The site in question mixes an aromatic indole, small aliphatic side chains and backbone polar groups with charged residues, spread over helices and a loop. The chemical problem is to cover the nonpolar parts closely without stranding polar groups away from water. The target is a DUF2267 domain-containing protein from Streptomyces, possibly a single domain of it, and the binder is a 64-residue minibinder with two helices. Every structure and outcome here comes from prediction, and none has been checked by experiment.

Target sequence: MGEQMTPGKATQRVPRPSYGQLLEKIRYDGVYPTRRRAEEALLAVLPVLAPQLTDQGRALLADRLPDEVSALLTAEASSPSRLLTNRDFVEHVAARTGTDYAVANWDTEAVLSNLASLAGPALLPRLLAQLPAGYAALFGHAPHARAA

Starting binder sequence: SERLRELERLFYRYKYALMRIVEELERDGFDDEDALREYARIFPKLPRVKAELNRAEAEEAARQ

Predicted structure:
């Protein structure tokens, strides 16, 4: 039964997850005990990410995300200013959560690897091309992505 | 290398220990103070080992 083959409905070929489904995936990948803790990671990472993206990159990514995340990504946007290194990115997350660097990096990877999965192979390389090279690890080397 | 294999074993040991605790909390409730304390004790170890593993992998790649 090819439900994805209903042309009258499809502006995208693959359904976006609900906010709850995304939080559950982050929870599982981060080995967090609750969706609330997964949401805390998401809310710490998104405000640091949004200014790093171009207006076009941010809009394209937001279109792939649940409405709640799309709204947050757009609301946290500001004029492009200075790009953070991958290390500075994680330090900003650590400052927001009050955790050490290793935990902040873990939170960052759990969130960004899931955004990378939703961006998909067409968009992710375009986003990474506009970021310093170290960001690829943050988006693509989450420990749980390989098991999936 | 032997260091990479050791770090991977340690990573999965902590990961699976945490997964078991999370499953217990989901099943039995989040008012289990002993399980919550054990989670909090182990969790920081997992990101720290991952960081060590990442560094070891980067060092191996740089030599090649």
């Amino acid at each position: 039964m090819g439900e994805q083959m209903t042309p009258g409905k499809a502006t995208q070929r693959v359904p976006r997850p609900s906010y709850g489904q995304l939080l559950e995936k982050i929870r599982y990948d981060g080995v967090y005990p609750t969706r609330r803790r997964a949401e805390e990671a998401l809310l710490a990472v998104l405000p640091v990410l949004a200014p790093q993206l171009t207006d076009q990159g941010r809009a394209l990514l937001a279109d792939r995300l649940p409405d709640e995340v799309s709204a947050l990504l757009t609301a946290e946007a500001s004029s492009p200013s200075r790009l953070l290194t991958n290390r500075d990115f994680v330090e900003h997350v650590a400052a927001r959560t009050g955790t050490d660097y290793a935990v902040a990096n873990w939170d960052t990877e759990a969130v960004l690897s899931n955004l990378a999965s939703l961006a998909g192979p067409a968009l992710l390389p375009r986003l990474l091309a506009q970021l310093p090279a170290g960001y690829a690890a943050l988006f693509g080397h989450a420990p749980h992505a390989r098991a999936a | 290398s032997e260091r990479l294999r050791e770090l991977e074993r340690l990573f999965y040991r902590y990961k699976y220990a945490l997964m078991r605790i999370v499953e217990e909390l989901e099943r039995d409730g989040f008012d289990d103070e002993d399980a919550l304390r054990e989670y909090a004790r182990i969790f920081p170890k997992l990101p720290r080992v991952k960081a060590e593993l990442n560094r070891a992998e980067a060092e191996e790649a740089a030599r090649q």

Each trial makes one edit to the parent sequence, meaning the best design so far, and is compared with it.

Trial 1 is F11Y, in the binder's first helix, and predicted affinity holds steady. Phenylalanine packs against the target's W106, and tyrosine does the same. The shared ring probably does the work, with the added hydroxyl neither helping nor interfering. The starting design remains the parent sequence.

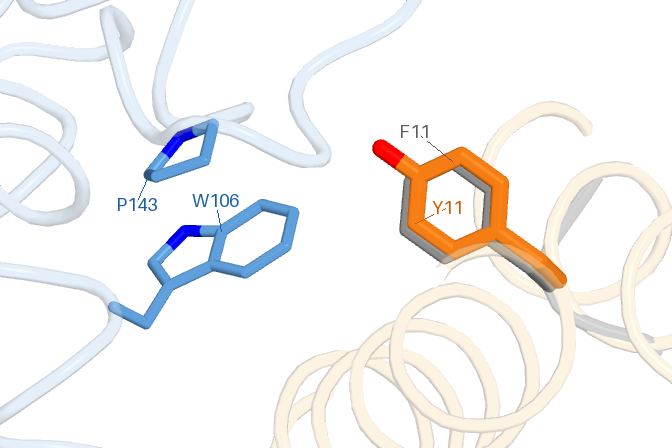
F11Y beside target W106 and P143, with the old side chain in gray, the new one in orange and target residues in blue. These views use one predicted model apiece and draw its polar contacts as dashes; the text follows the consensus of the predictions, so the two can differ.

Trial 2, A51V in the second helix, ranks higher. Alanine has no consistent contact with the target, whereas valine reaches target A102 and N105. Farther along the helix, binder K50 gains a salt bridge and binder N54 a hydrogen bond, both to target E109. The two extra methyl groups plausibly fill a gap and help this stretch settle against the target. A51V is carried forward in the parent sequence.

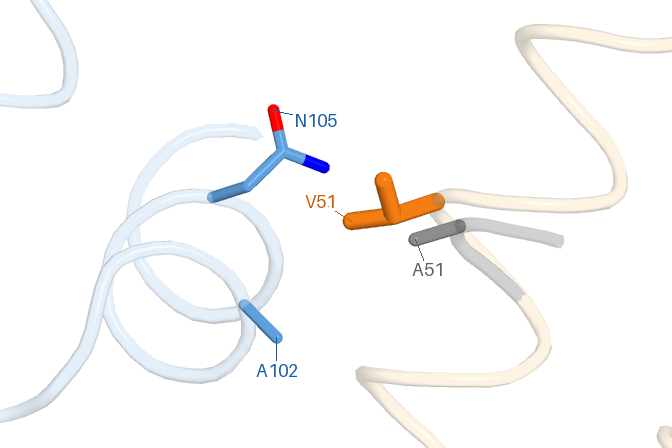
A51V with target residues A102 and N105.

In trial 3, F43L in the second helix, predicted affinity falls sharply. Phenylalanine lies against target V103 and W106, but leucine keeps no steady contact. Binder V51 picks up target Y101, which does not compensate. Leucine is still hydrophobic, so the likely loss is the reach and flat face of the ring. F43 stays.

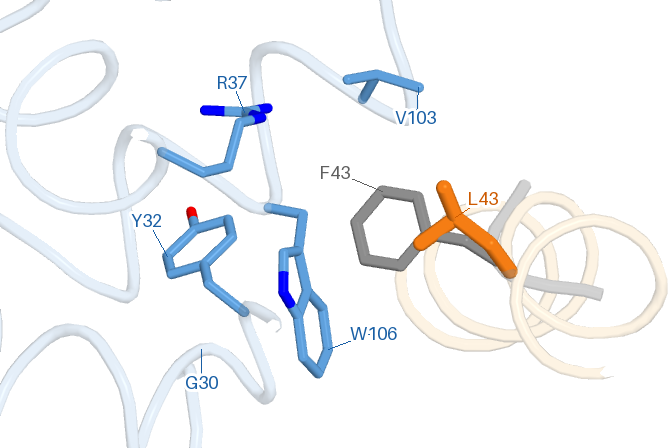
F43L among target G30, Y32, R37, V103 and W106.

Trial 4 makes E26D in the first helix, and the ranking is essentially unchanged. Glutamate forms a salt bridge with target R27, and aspartate preserves it despite being one methylene shorter. Binder V51 again touches target Y101. The flexible arginine can presumably meet either acid. The edit is not kept.

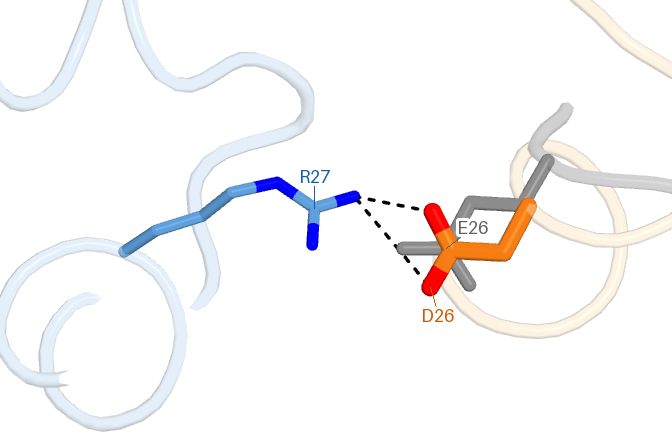
E26D next to target R27.

With E26S, trial 5 also comes out level with the parent sequence. Serine gives up the salt bridge to target R27 and makes no lasting contact of its own, while binder L18 packs on target V31 and binder V51 on target Y101. Those gains could mask a small loss, but the bridge appears to be worth little, as is common when water competes for both charges. E26 remains.

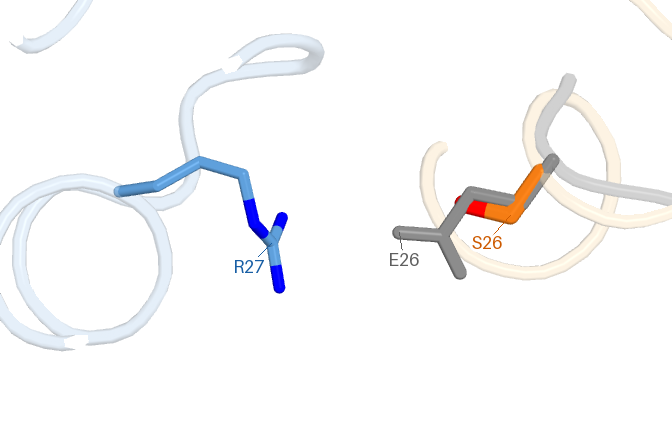
E26S next to target R27.

Trial 6, R55E in the second helix, leaves predicted affinity about where it was. Neither the arginine nor the glutamate engages the target consistently, and the only addition is binder R48 packing on target A102. Tolerance of a charge reversal suggests that this position mostly sees solvent. The parent sequence is unchanged.

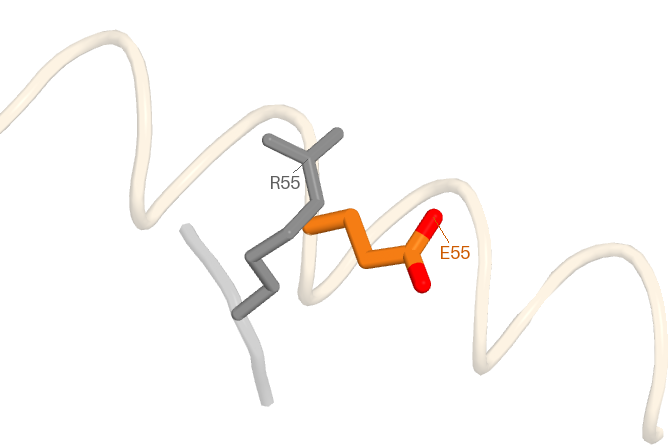
R55E, with no target residue near enough to be drawn.

Trial 7 introduces V22Q in the first helix and ranks lower. Valine packs on P33 in the target's loop. Glutamine instead touches target V31 and hydrogen-bonds to the backbone of target R27 and Y32. Its binder neighbours adjust: L25 meets target P33, E26 packs on target R27, and Y39 bonds to the backbone of target Y32. Elsewhere, binder F43 loses target V103 and binder N54 loses its bond to target E109. The new hydrogen bonds may not repay the cost of stripping water from an amide and disturbing the second helix's fit. V22 is retained.

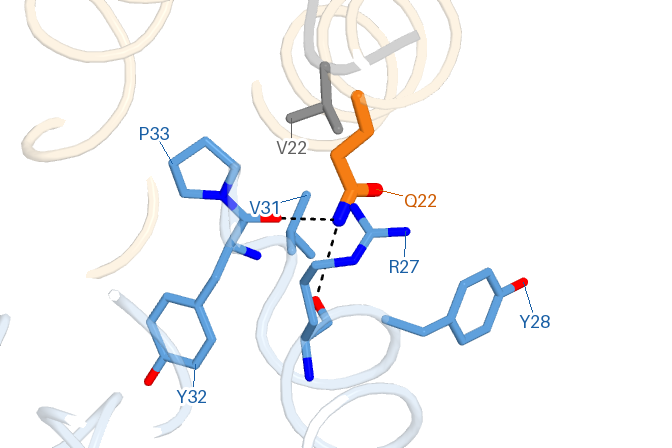
V22Q with target R27, Y28, V31, Y32 and P33.

For trial 8, L18E in the first helix, predicted affinity drops steeply. Leucine only grazes target V31, yet with glutamate the binder cannot be placed on the target with confidence. So light a contact does not explain the size of the effect. A carboxylate may be costly beside this nonpolar patch, or leucine may help hold the binder's helices together. The edit is discarded.

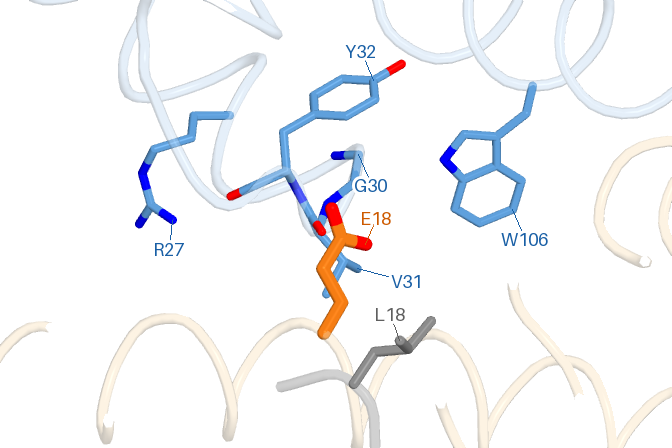
L18E laid onto the earlier design's pose, near target R27, G30, V31, Y32 and W106.

Trial 9, L46V in the second helix, ranks far lower. Leucine rests against target W106, and the valine variant has no reliable binding pose. Valine is shorter and branches right beside the backbone, so it may fall short of the indole, and it is also less at home in a helix. L46 stays.

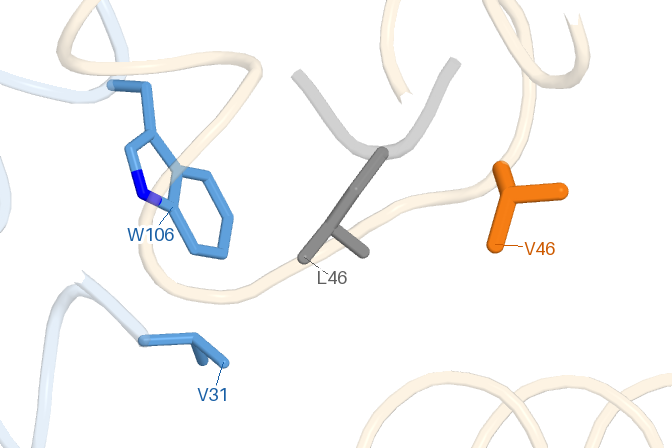
L46V overlaid on the earlier design's pose, with target V31 and W106.

Trial 10 returns to F11Y, now in a parent sequence that carries V51, and the ranking again barely moves. Either ring packs on target W106. Seeing this in two backgrounds supports the idea that the hydroxyl is simply tolerated. Phenylalanine is kept.

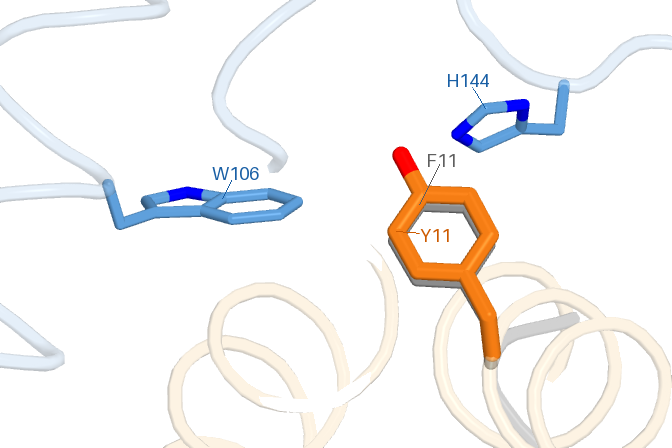
F11Y alongside target W106 and H144.

Trial 11 is F43Q, and predicted affinity falls. Glutamine maintains neither of the ring's contacts, with target V103 and W106, and binder P47 loses V103 as well. Binder L18 gains target V31 and binder V51 gains target Y101, without making up the difference. The decline is milder than with leucine, which points to the missing ring, more than polarity, as the problem. The parent sequence keeps F43.

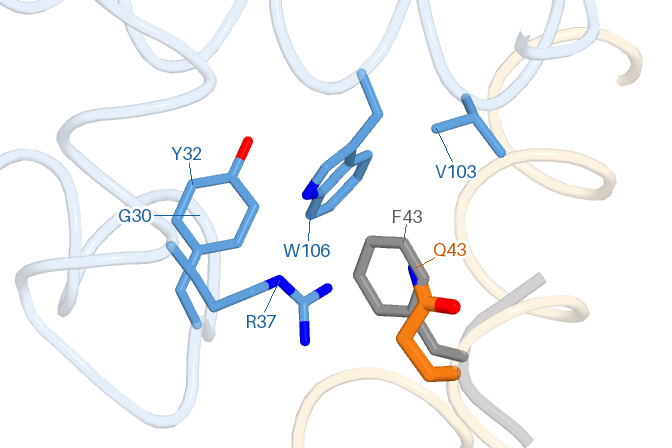
F43Q surrounded by target G30, Y32, R37, V103 and W106.

Y39V, the edit in trial 12, ranks much lower. In the parent sequence this second-helix tyrosine packs on target P33 and hydrogen-bonds to the backbone of target V31. With valine, the predicted complex becomes uncertain. Valine offers neither a ring to lay against the proline nor a hydroxyl for the backbone, and this trial cannot say which matters more. Y39 is retained.

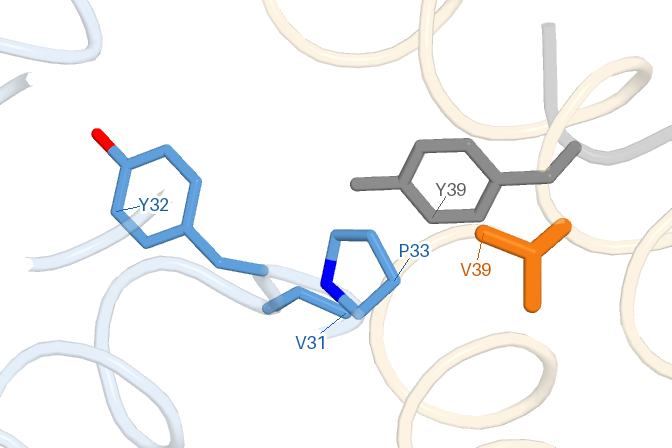
Y39V with target V31, Y32 and P33.

Trial 13, F30G in the loop between the binder's helices, makes no appreciable difference to predicted affinity. Phenylalanine covers target P33 and T34, and glycine leaves no steady contact there; binder V51 adds target Y101. The ring's packing may be peripheral, or glycine's ease in turns may offset its loss. The edit is not adopted.

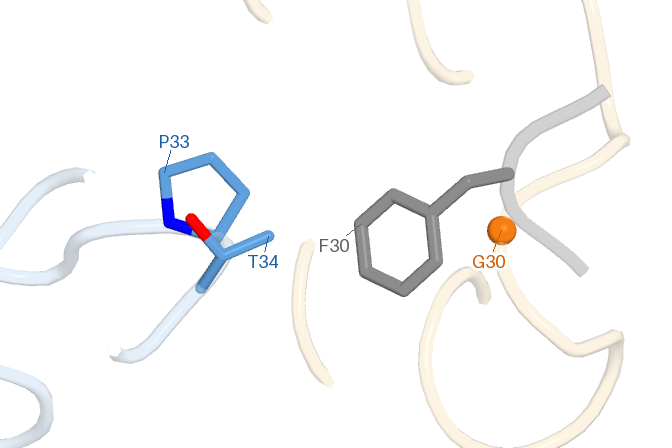
F30G beside target P33 and T34.

In trial 14, F11V sends predicted affinity far down. Valine fails to keep the phenylalanine's contact with target W106, and the binder shifts on the target. Binder V22 and F30 both come off target P33, and binder F43 leaves target V103. Since tyrosine is tolerated here, a large ring seems to set the position of the whole binder. F11 stays.

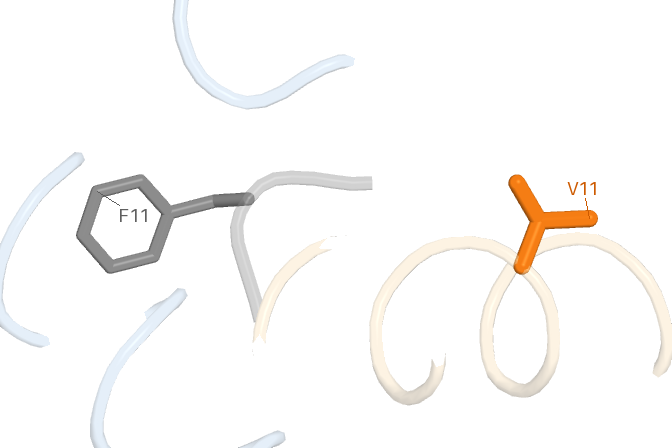
F11V with the old binder laid onto the new pose and no target residue close enough to draw.

Trial 15, F43I, ranks well below the parent sequence, by a large margin. Isoleucine holds neither target V103 nor W106. Binder K15, V22 and P47 also lose target V31, P33 and V103, respectively, although binder L18 gains target V31 and binder V51 gains target Y101. Leucine, glutamine and isoleucine all lose the ring's contacts, which suggests that this spot calls for aromatic size and shape. The edit is dropped.

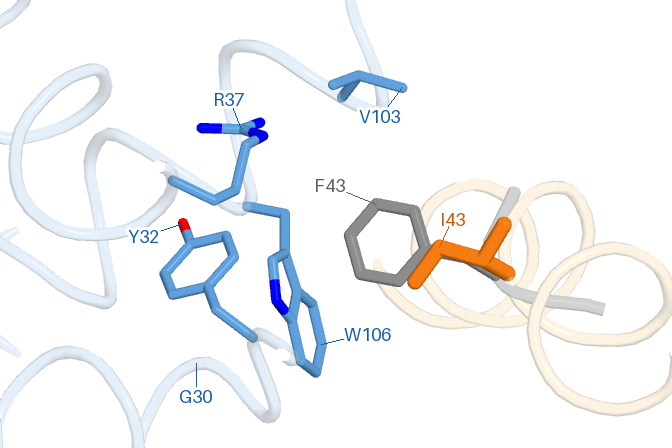
F43I amid target G30, Y32, R37, V103 and W106.

Trial 16 makes P47T in the second helix, and predicted affinity rises. Threonine packs on the same target residues as proline: A102, V103 and W106. Binder L18 gains target V31 and binder V51 gains target Y101, but both contacts also appear in variants that rank no higher, so they explain little. Proline lacks the backbone NH that a helix uses for hydrogen bonding, and threonine may let the helix sit more comfortably while staying compact. P47T joins A51V in the parent sequence.

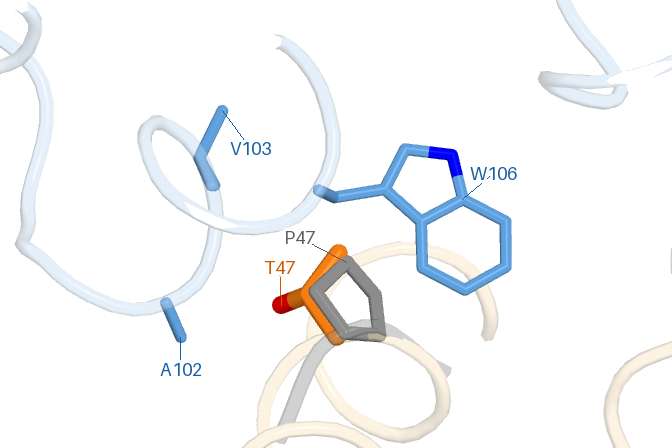
P47T against target A102, V103 and W106.

Trial 17, Y12F in the first helix, ranks about the same. Tyrosine just brushes target H144 and A147, and phenylalanine makes no consistent contact. The hydroxyl and that faint touch seem to contribute little. The parent sequence keeps Y12.

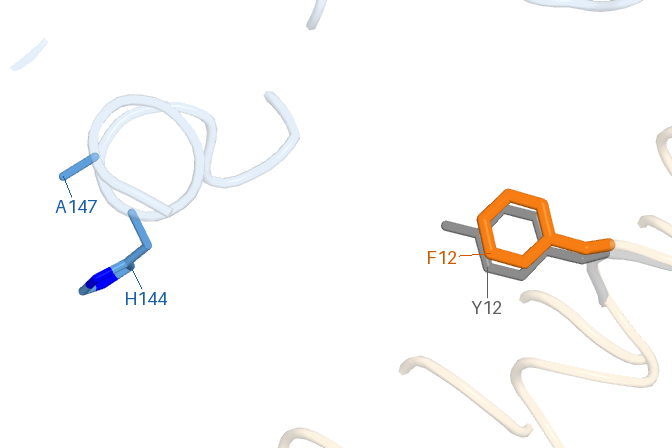
Y12F near target H144 and A147.

With L46K in trial 18, predicted affinity falls a long way. Leucine packs on target W106, while the lysine variant yields no trustworthy pose. Lysine has the length that valine lacks, but it is slender, flexible and charged. Together the two results suggest a need for nonpolar bulk at leucine's distance from the backbone. L46 is retained.

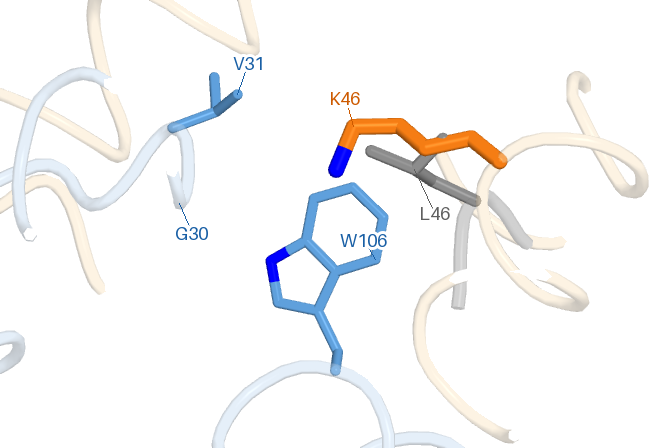
L46K placed on the earlier design's pose, with target G30, V31 and W106.

The best design overall is the one from trial 16, carrying A51V and P47T. It ranks far higher than the starting design, and its interface is predicted with confidence.

Final binder sequence: SERLRELERLFYRYKYALMRIVEELERDGFDDEDALREYARIFPKLTRVKVELNRAEAEEAARQ

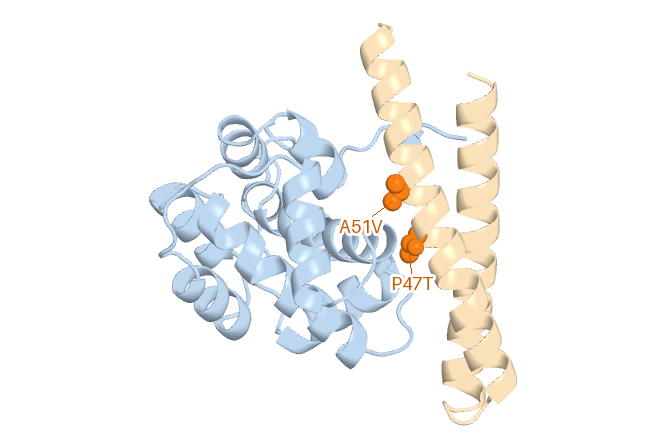
The whole final complex, with the target in pale blue, the binder in pale orange and the side chains that differ from the start as orange spheres.

The predictions favor a binder that encloses target W106 and grips the loop from V31 to P33. Around the tryptophan, they favor phenylalanine or tyrosine at binder position 11, phenylalanine at 43 and leucine at 46. Along the same target helix, threonine is preferred to proline at binder 47 and valine to alanine at binder 51, together covering target A102 and its neighbours. At the loop, they favor tyrosine at binder 39, leucine at 18 and valine at 22. Binder K50 and N54 pair with target E109, and binder E57 meets target P143 and H144, but these positions were never edited, so their worth is unknown.

Binder positions 12, 26, 30 and 55 tolerate the changes tried, even when a salt bridge or a ring's packing goes. The changes to avoid, by these predictions, are replacing the rings at binder 11, 39 or 43 with non-aromatic side chains, shortening leucine 46, placing a charge at 18 or 46, and trading the compact nonpolar contact at 22 for glutamine's hydrogen bonds.